# A minibinder against the Burkholderia DUF7716 domain-containing protein

The surface that this minibinder covers on the DUF7716 domain-containing protein from Burkholderia is formed by helices and adjoining loops. It is rich in aspartate and glutamate, with aliphatic and aromatic side chains set among them.

Target sequence: MSTLTTTTASLKHILEHPGDFSGWLCLPPMPWTLDTDGVFTEDANDANDPETDTPPATAPQPGWRVTLSSATIEDIVINAHDQVDEPSVAQLFDAFVFYVDNEEFILL

Starting binder, 73 residues: LLRELKEDLRELYVILREAERESGDATIRRLLEFYEAAMRANASEFVLRKIYAEFQKAYYALRRLEYDRRRRQ

Folding the sequences together gives this model.
């Protein structure tokens, strides 16, 4: 018997602790805020790939979307810290949303 | 500006080339080859910005792996 492993956390918590998660972040329909809860899910077909380019995982509900992998979110946060000594969580949120929309790092 | 973009690309190129030489990473190698071809072709700013975005992704992936290893352990 296998169970789907999921982790729920707010965007604020995710952006403040980006190394604590694995898998792909799924979010409810926009609009998003720092208080929006997302769910990390994993796709087992990437067991041999340390970084995954997997097709979207199963969304928890209709209207939810798969956004970014935990690895990508960590990269966003590291990049933000290279640009600004102590980026605010609001800046991290802007960077996250920008990357979702553009697949590029924001200029802070 | 385009001059600053080209300078940033060259800086990342050096870092990524060294990483590719050490690891043999085929994804990094293909990206570097694409950059070299684009520069030979005098590619547009739009193309160079897309390459820069890909260079950044490769660079921060390397940074993340190194950071995770050092925190380890």
């Amino acid at each position: 018997m296998s169970t789907l492993t999921t982790t729920t956390a707010s965007l604020k918590h995710i952006l403040e602790h980006p190394g604590d998660f694995s898998g792909w972040l799924c979010l409810p329909p926009m609009p998003w805020t720092l208080d929006t809860d997302g769910v990390f899910t994993e796709d087992a077909n990437d067991a041999n790939d340390p970084e995954t380019d997997t097709p979207p995982a199963t969304a928890p509900q209709p209207g939810w979307r798969v956004t970014l992998s935990s690895a990508t979110i960590e990269d966003i946060v590291i990049n933000a810290h290279d640009q600004v000594d102590e980026p605010s969580v609001a800046q991290l949120f802007d960077a996250f949303v920008f990357y979702v929309d553009n697949e590029e790092f924001i200029l802070l | 500006l385009l001059r600053e973009l080209k300078e940033d690309l060259r800086e990342l190129y050096v870092i990524l080339r060294e990483a590719e030489r050490e690891s043999g990473d085929a994804t990094i190698r293909r990206l570097l080859e694409f950059y070299e071809a684009a520069m030979r072709a005098n590619a547009s700013e739009f193309v160079l910005r897309k390459i820069y975005a890909e260079f950044q992704k490769a660079y921060y992936a390397l940074r993340r792996l190194e950071y995770d290893r050092r925190r380890r352990q």

The starting binder meets the target through helix 3. Binder residues K50, A53, Q56 and K57 lie along the target loop from E103 to F105, while Y60, R63 and R64 face the target's helical stretch from A71 to D82. Binder D68 sits near the like charge of target E74.

All structures here are predictions, and every effect on binding is computed from the modelled interface rather than measured. Each variant is built on and compared with the current lead, the best design up to that point.

## The loop contact and the aromatic centre

K57F replaces a binder lysine that hydrogen-bonds to the backbone of target E103. The substitution is predicted to impair binding severely. The variant has no reliable placement on the target, so its contacts are unknown, but a phenyl ring offers neither the lysine's hydrogen bond nor its charge.

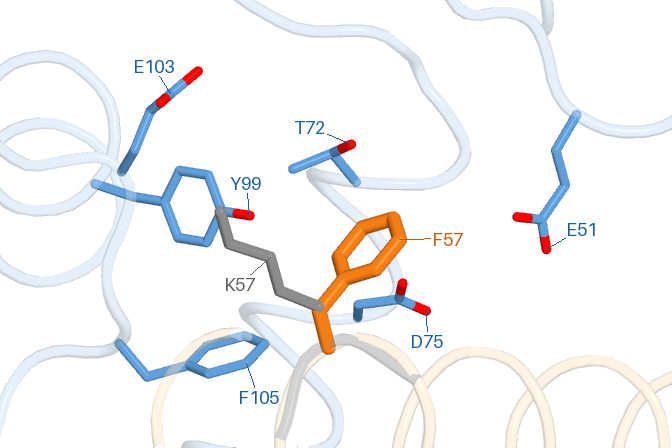
K57F laid onto the earlier design's pose, with the old side chain gray, the new one orange and target residues, including Y99, E103 and F105, blue. Throughout, dashed lines are the polar contacts of just the one model drawn; the text counts only contacts that most of the models share.

K50R/K57M changes the same lysine together with binder K50, which forms a salt bridge with target E104. This pair is also predicted to impair binding greatly, and the complex is uncertain. Arginine keeps the charge at position 50, so suspicion falls on methionine, which resembles lysine in shape but lacks its amine. Neither change is tested alone.

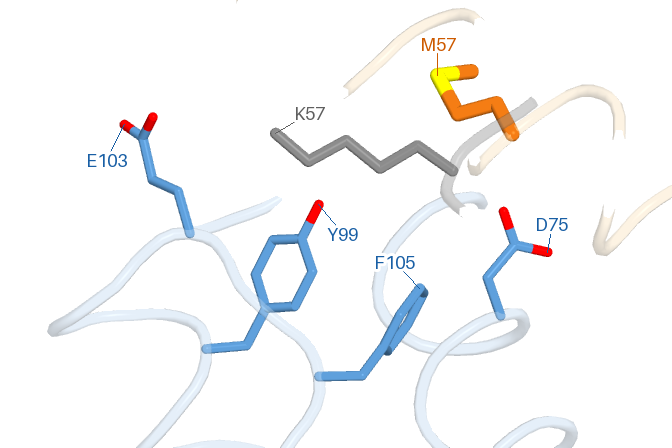
K57M with target D75, Y99, E103 and F105.

K57Y puts a hydroxyl-bearing ring in place of the lysine that reaches the target's E103 backbone. A large loss of binding is predicted, with no dependable docking arrangement. A hydroxyl on a rigid ring seems a poor substitute for an amine on a flexible chain.

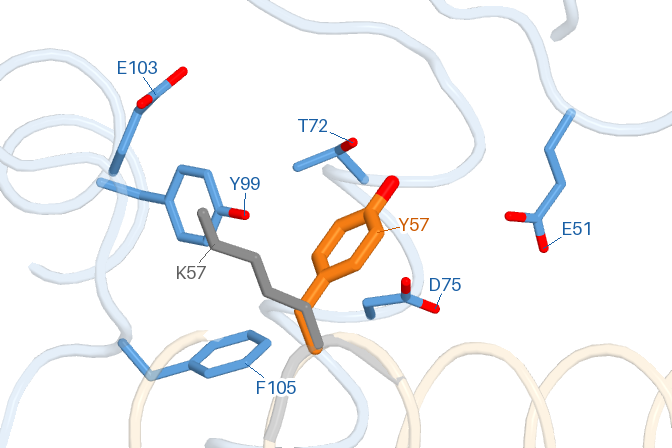
K57Y overlaid on the earlier pose, beside target Y99, E103 and F105.

Y60F removes the hydroxyl from a binder tyrosine that rests against target D75, I78, N79, D82 and F105 and hydrogen-bonds to N79 and D82. Losing this one oxygen is predicted to impair binding sharply. The binder's position becomes uncertain, suggesting that the ring needs its hydrogen bonds to hold it in this partly polar site.

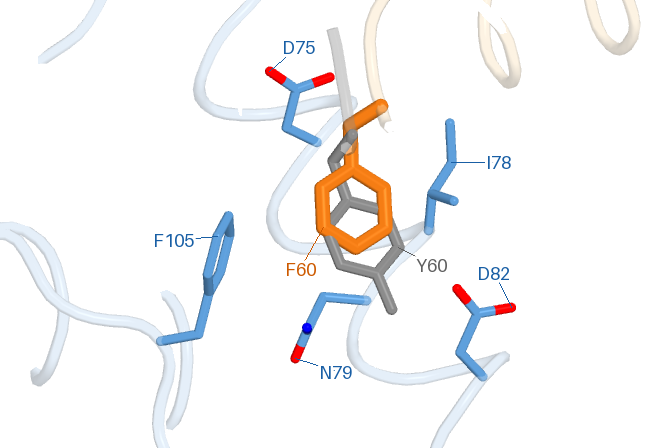
Y60F among target D75, I78, N79, D82 and F105.

## Along the target's acidic helix

A61R lengthens a helix 3 residue that only grazes target D75. It is predicted to improve binding, and the variant becomes the current lead. The arginine also makes just marginal contact with D75, so direct contacts do not explain the gain. Longer-range attraction to the acidic surface may contribute.

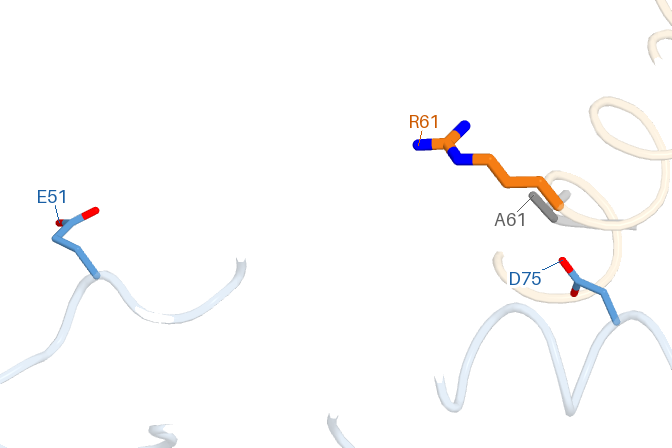
A61R near target E51 and D75.

A53L/R63P alters a binder alanine lying against target E104 and an arginine salt-bridged to target D82. Together they are predicted to impair binding heavily, and no trustworthy complex emerges. Proline removes the charge and probably distorts helix 3, while leucine may crowd the target loop, but their effects cannot be separated.

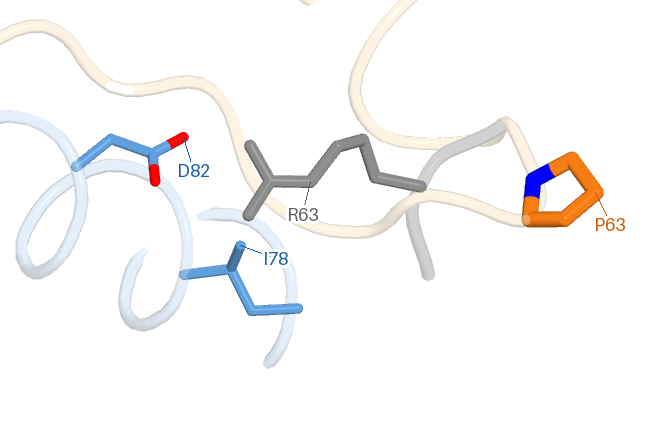
R63P placed on the earlier pose, with target I78 and D82.

K50R/R64E changes the binder's partner for target E104 along with R64. That arginine lies against target A71, E74 and D75, hydrogen-bonds to the A71 backbone and forms a salt bridge with D75. Predicted binding falls steeply. The bound geometry is unresolved, but repulsion between the new glutamate and the target's carboxylates is a plausible contributor.

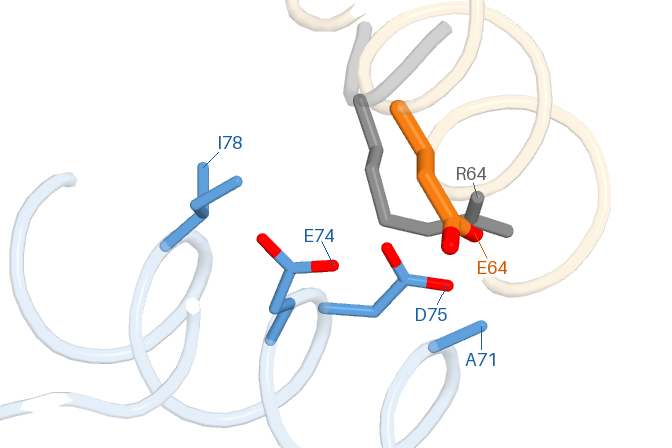
R64E superposed on the earlier pose, facing target A71, E74, D75 and I78.

R64V exchanges the same arginine, with its links to target A71, E74 and D75, for a short neutral residue. This single substitution is predicted to impair binding drastically, leaving the binder without a settled position. Charge reversal is therefore not required for a loss here. Valine probably lacks the necessary reach and charge, and it also suits helices poorly.

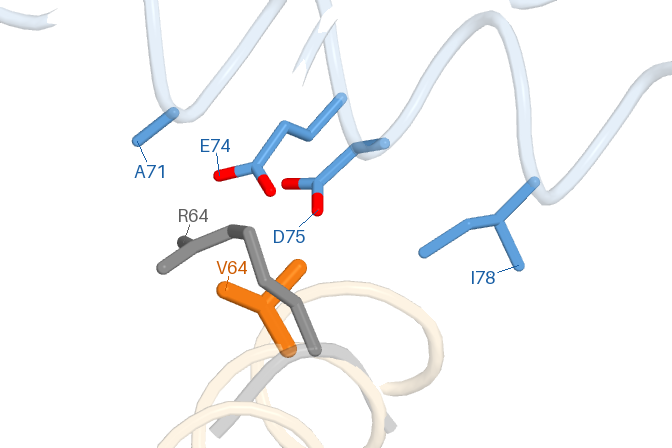
R64V set on the earlier pose, near target A71, E74, D75 and I78.

K57M/R63K changes the binder residues that engage the target's E103 backbone and D82 side chain. The variant is predicted to bind far less well and cannot be docked reliably. This fits the earlier losses at position 57, although the shorter lysine at 63 may share responsibility.

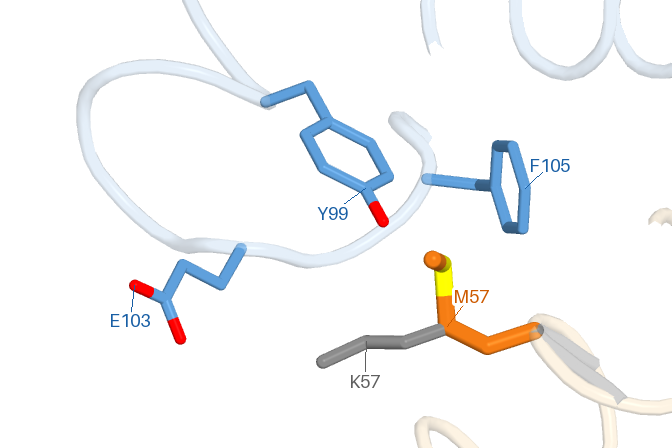
K57M mapped onto the earlier pose, with target Y99, E103 and F105.

## The rim of the interface and helix 2

Y67R replaces a binder tyrosine, one helical turn beyond R64, that has no persistent contact with the target. The substitution is predicted to improve binding greatly and joins A61R in the current lead. R67 forms a salt bridge with target E74, while binder R64 loses its packing against D75 but keeps that salt bridge. The new ion pair probably drives the gain, and its positive charge may also offset repulsion between binder D68 and target E74.

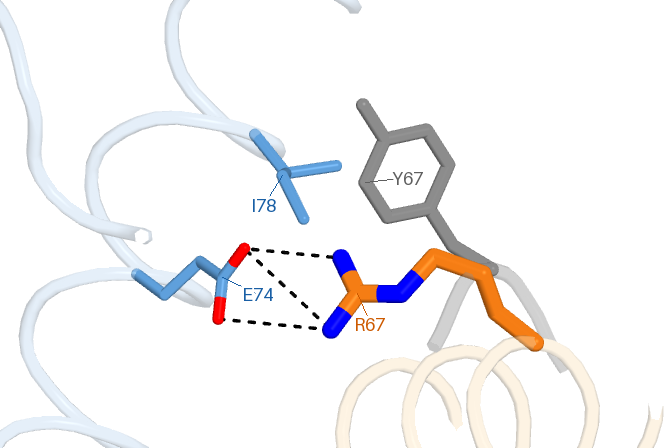
Y67R with target E74 and I78.

T27R/R30A moves an arginine along binder helix 2, where neither original residue touches the target consistently. The pair is predicted to improve binding, and both substitutions are carried forward. R27 only brushes target D53, and A30 makes no lasting contact. The charge may now be better placed relative to an acidic target loop, but the contacts are thin evidence and neither substitution can be credited alone.

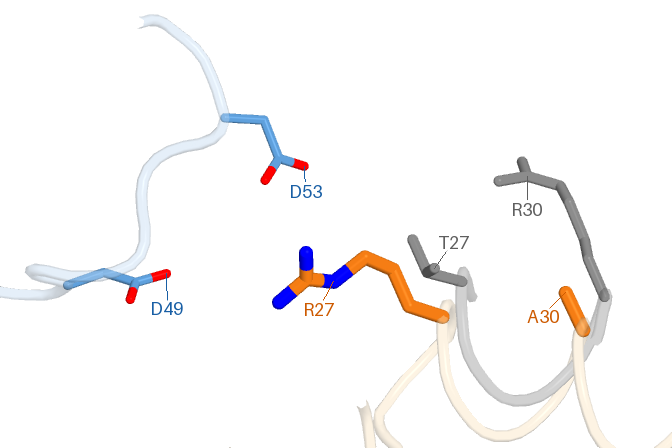
T27R/R30A with target D49 and D53.

A26R adds an arginine at the neighbouring helix 2 position, where alanine has no regular partner on the target. Predicted binding is essentially unchanged, so the current lead keeps A26. The arginine finds no partner either, which suggests that extra positive charge helps only when suitably placed.

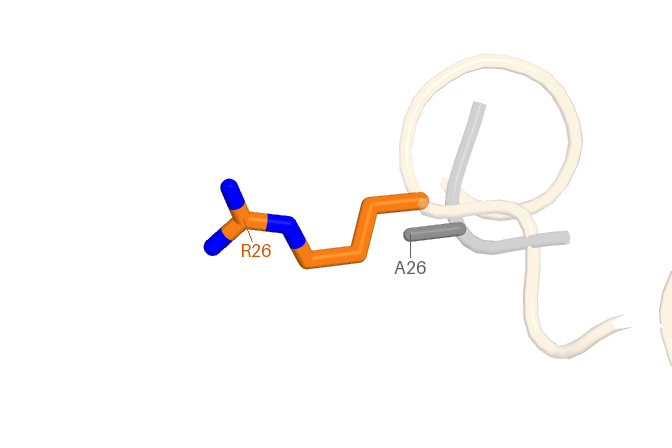
A26R, with no target residue close enough to be drawn.

## The contact face of helix 3

K50M/R64K changes the binder lysine paired with target E104 and the arginine that, in the current lead, rests on target A71 and pairs with D75. The combination is predicted to impair binding severely and yields no credible bound arrangement. Methionine cannot form a salt bridge, and lysine lacks arginine's reach and broad guanidinium group. Either could matter.

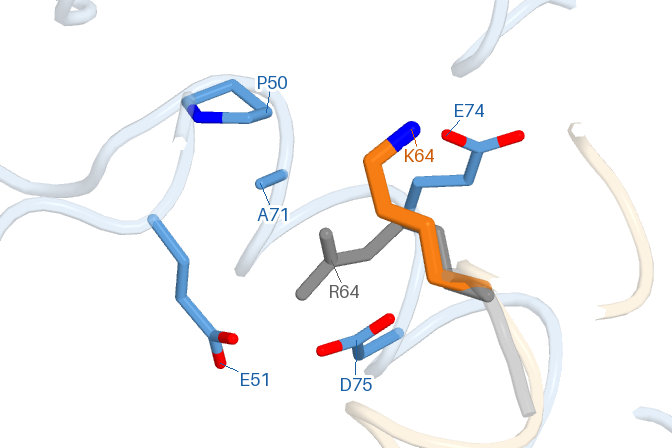
R64K laid onto the earlier pose, near target E51, A71, E74 and D75.

K57I/R64N replaces that same arginine along with binder K57, which now lies against target Y99 as well as bonding to the E103 backbone. Much weaker binding is predicted, and the binder's placement is again uncertain. Both new side chains are shorter and neutral, so the variant plausibly loses its hold on the target's loop and helix together.

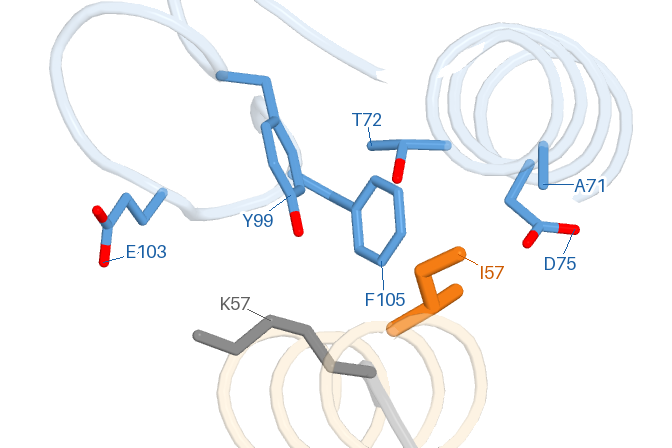
K57I with target residues including D75, Y99, E103 and F105.

Y60S keeps a hydroxyl but removes the binder ring that lies between the target's helix and F105, where tyrosine bonds to N79 and D82. It is predicted to impair binding strongly, with no well-defined complex. Taken with Y60F, this suggests that the site needs both the ring for packing and a hydroxyl held at its far end.

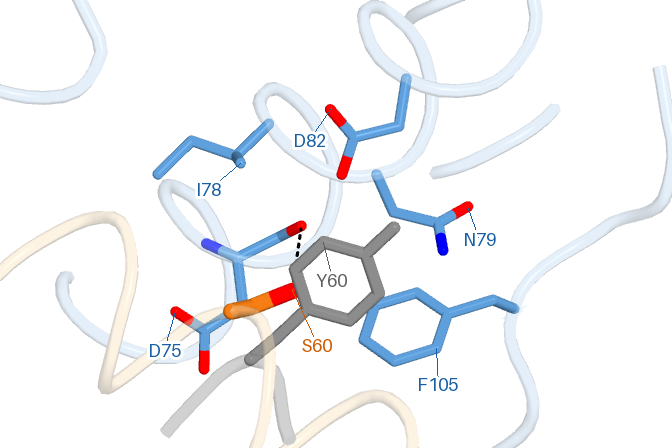
Y60S among target D75, I78, N79, D82 and F105.

A53H enlarges the binder alanine that sits against target E104. The predicted result is a large loss of binding. Histidine still touches E104 and adds a hydrogen bond to it, and binder R27 gains a salt bridge with target E51, but binder K57 loses its bond to the E103 backbone. The larger side chain may disturb the fit along the loop at a cost that the new contacts do not repay.

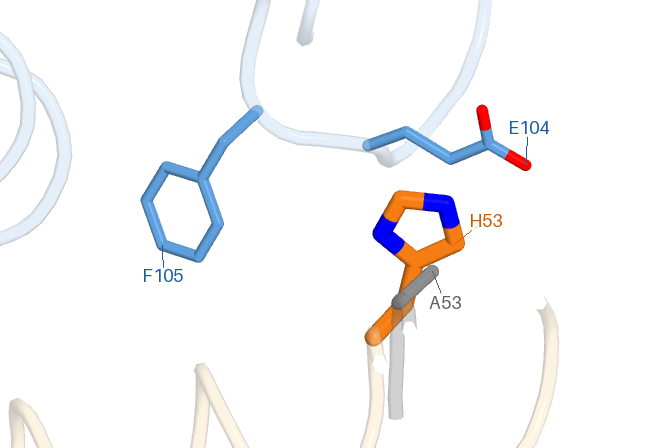
A53H beside target E104 and F105.

R61H/R63N replaces binder arginines that, in the current lead, form salt bridges with target E51 and D82, respectively. The pair is predicted to impair binding greatly. H61 makes only glancing contact with target D75, N63 has no stable partner, and binder Y60 no longer packs against D82. The missing ion pairs are a likely cause, although their separate shares are unknown.

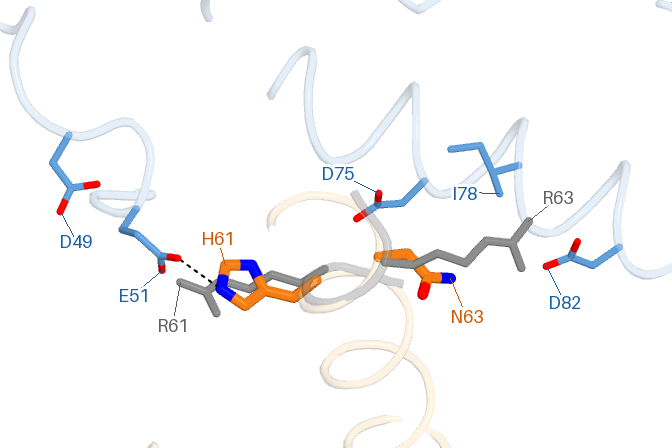
R61H/R63N with target residues including E51, D75 and D82.

K57R keeps the positive charge of the binder lysine that contacts target Y99 and the E103 backbone. It is predicted to impair binding, though less severely than the other variants at this position. Arginine retains the backbone bond, hydrogen-bonds to Y99 and lies against target F105, while binder Y60 loses its packing with D82. Accommodating the larger group may shift the fit around that tyrosine.

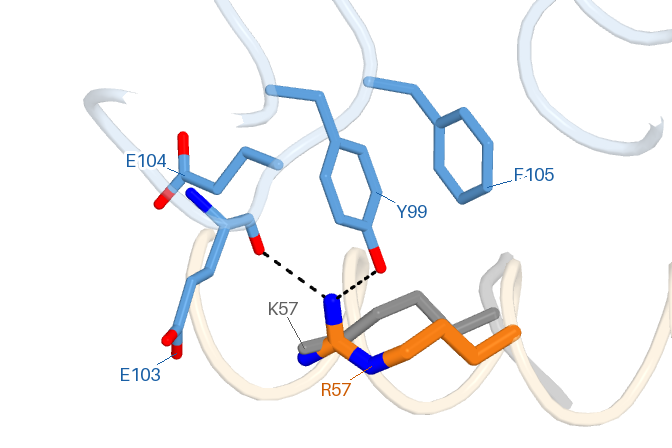
K57R with target Y99, E103, E104 and F105.

## The interface as a whole

The best design overall carries T27R/R30A/A61R/Y67R. It is predicted to bind far better than the starting binder, and its interface is modelled with confidence.

Final sequence: LLRELKEDLRELYVILREAERESGDARIRALLEFYEAAMRANASEFVLRKIYAEFQKAYYRLRRLERDRRRRQ

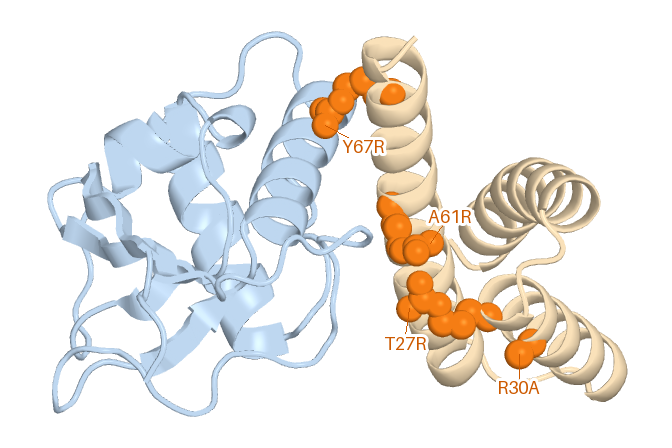
The whole final complex, with the target pale blue, the binder pale orange and the side chains that differ from the start shown as orange spheres.

The predictions favor a binder helix that presents a tyrosine flanked by well-placed positive charges. Y60 appears to need both ring and hydroxyl to fit against target I78 and F105 and bond to N79 and D82. Along the target loop, the preferred residues are a small alanine at binder position 53 and a lysine at 57, which reaches the E103 backbone. Binder Q56 rests on F105, but alternatives there are untested.

Around this centre, binder K50 pairs with target E104, and binder arginines 61, 63, 64 and 67 pair with target E51, D82, D75 and E74, respectively. Single substitutions support arginine at 61, 64 and 67, whereas the case for K50 and R63 rests on their contacts and on combined changes. On helix 2, R27 and A30 are favored as a pair.

The predictions argue against added bulk at 53 or 57, against trimming Y60, and against neutral or acidic replacements for the basic residues on this face. Proline within helix 3 is probably best avoided too. Added positive charge is expected to help where it faces the target's carboxylates, and to do little where it has no partner nearby.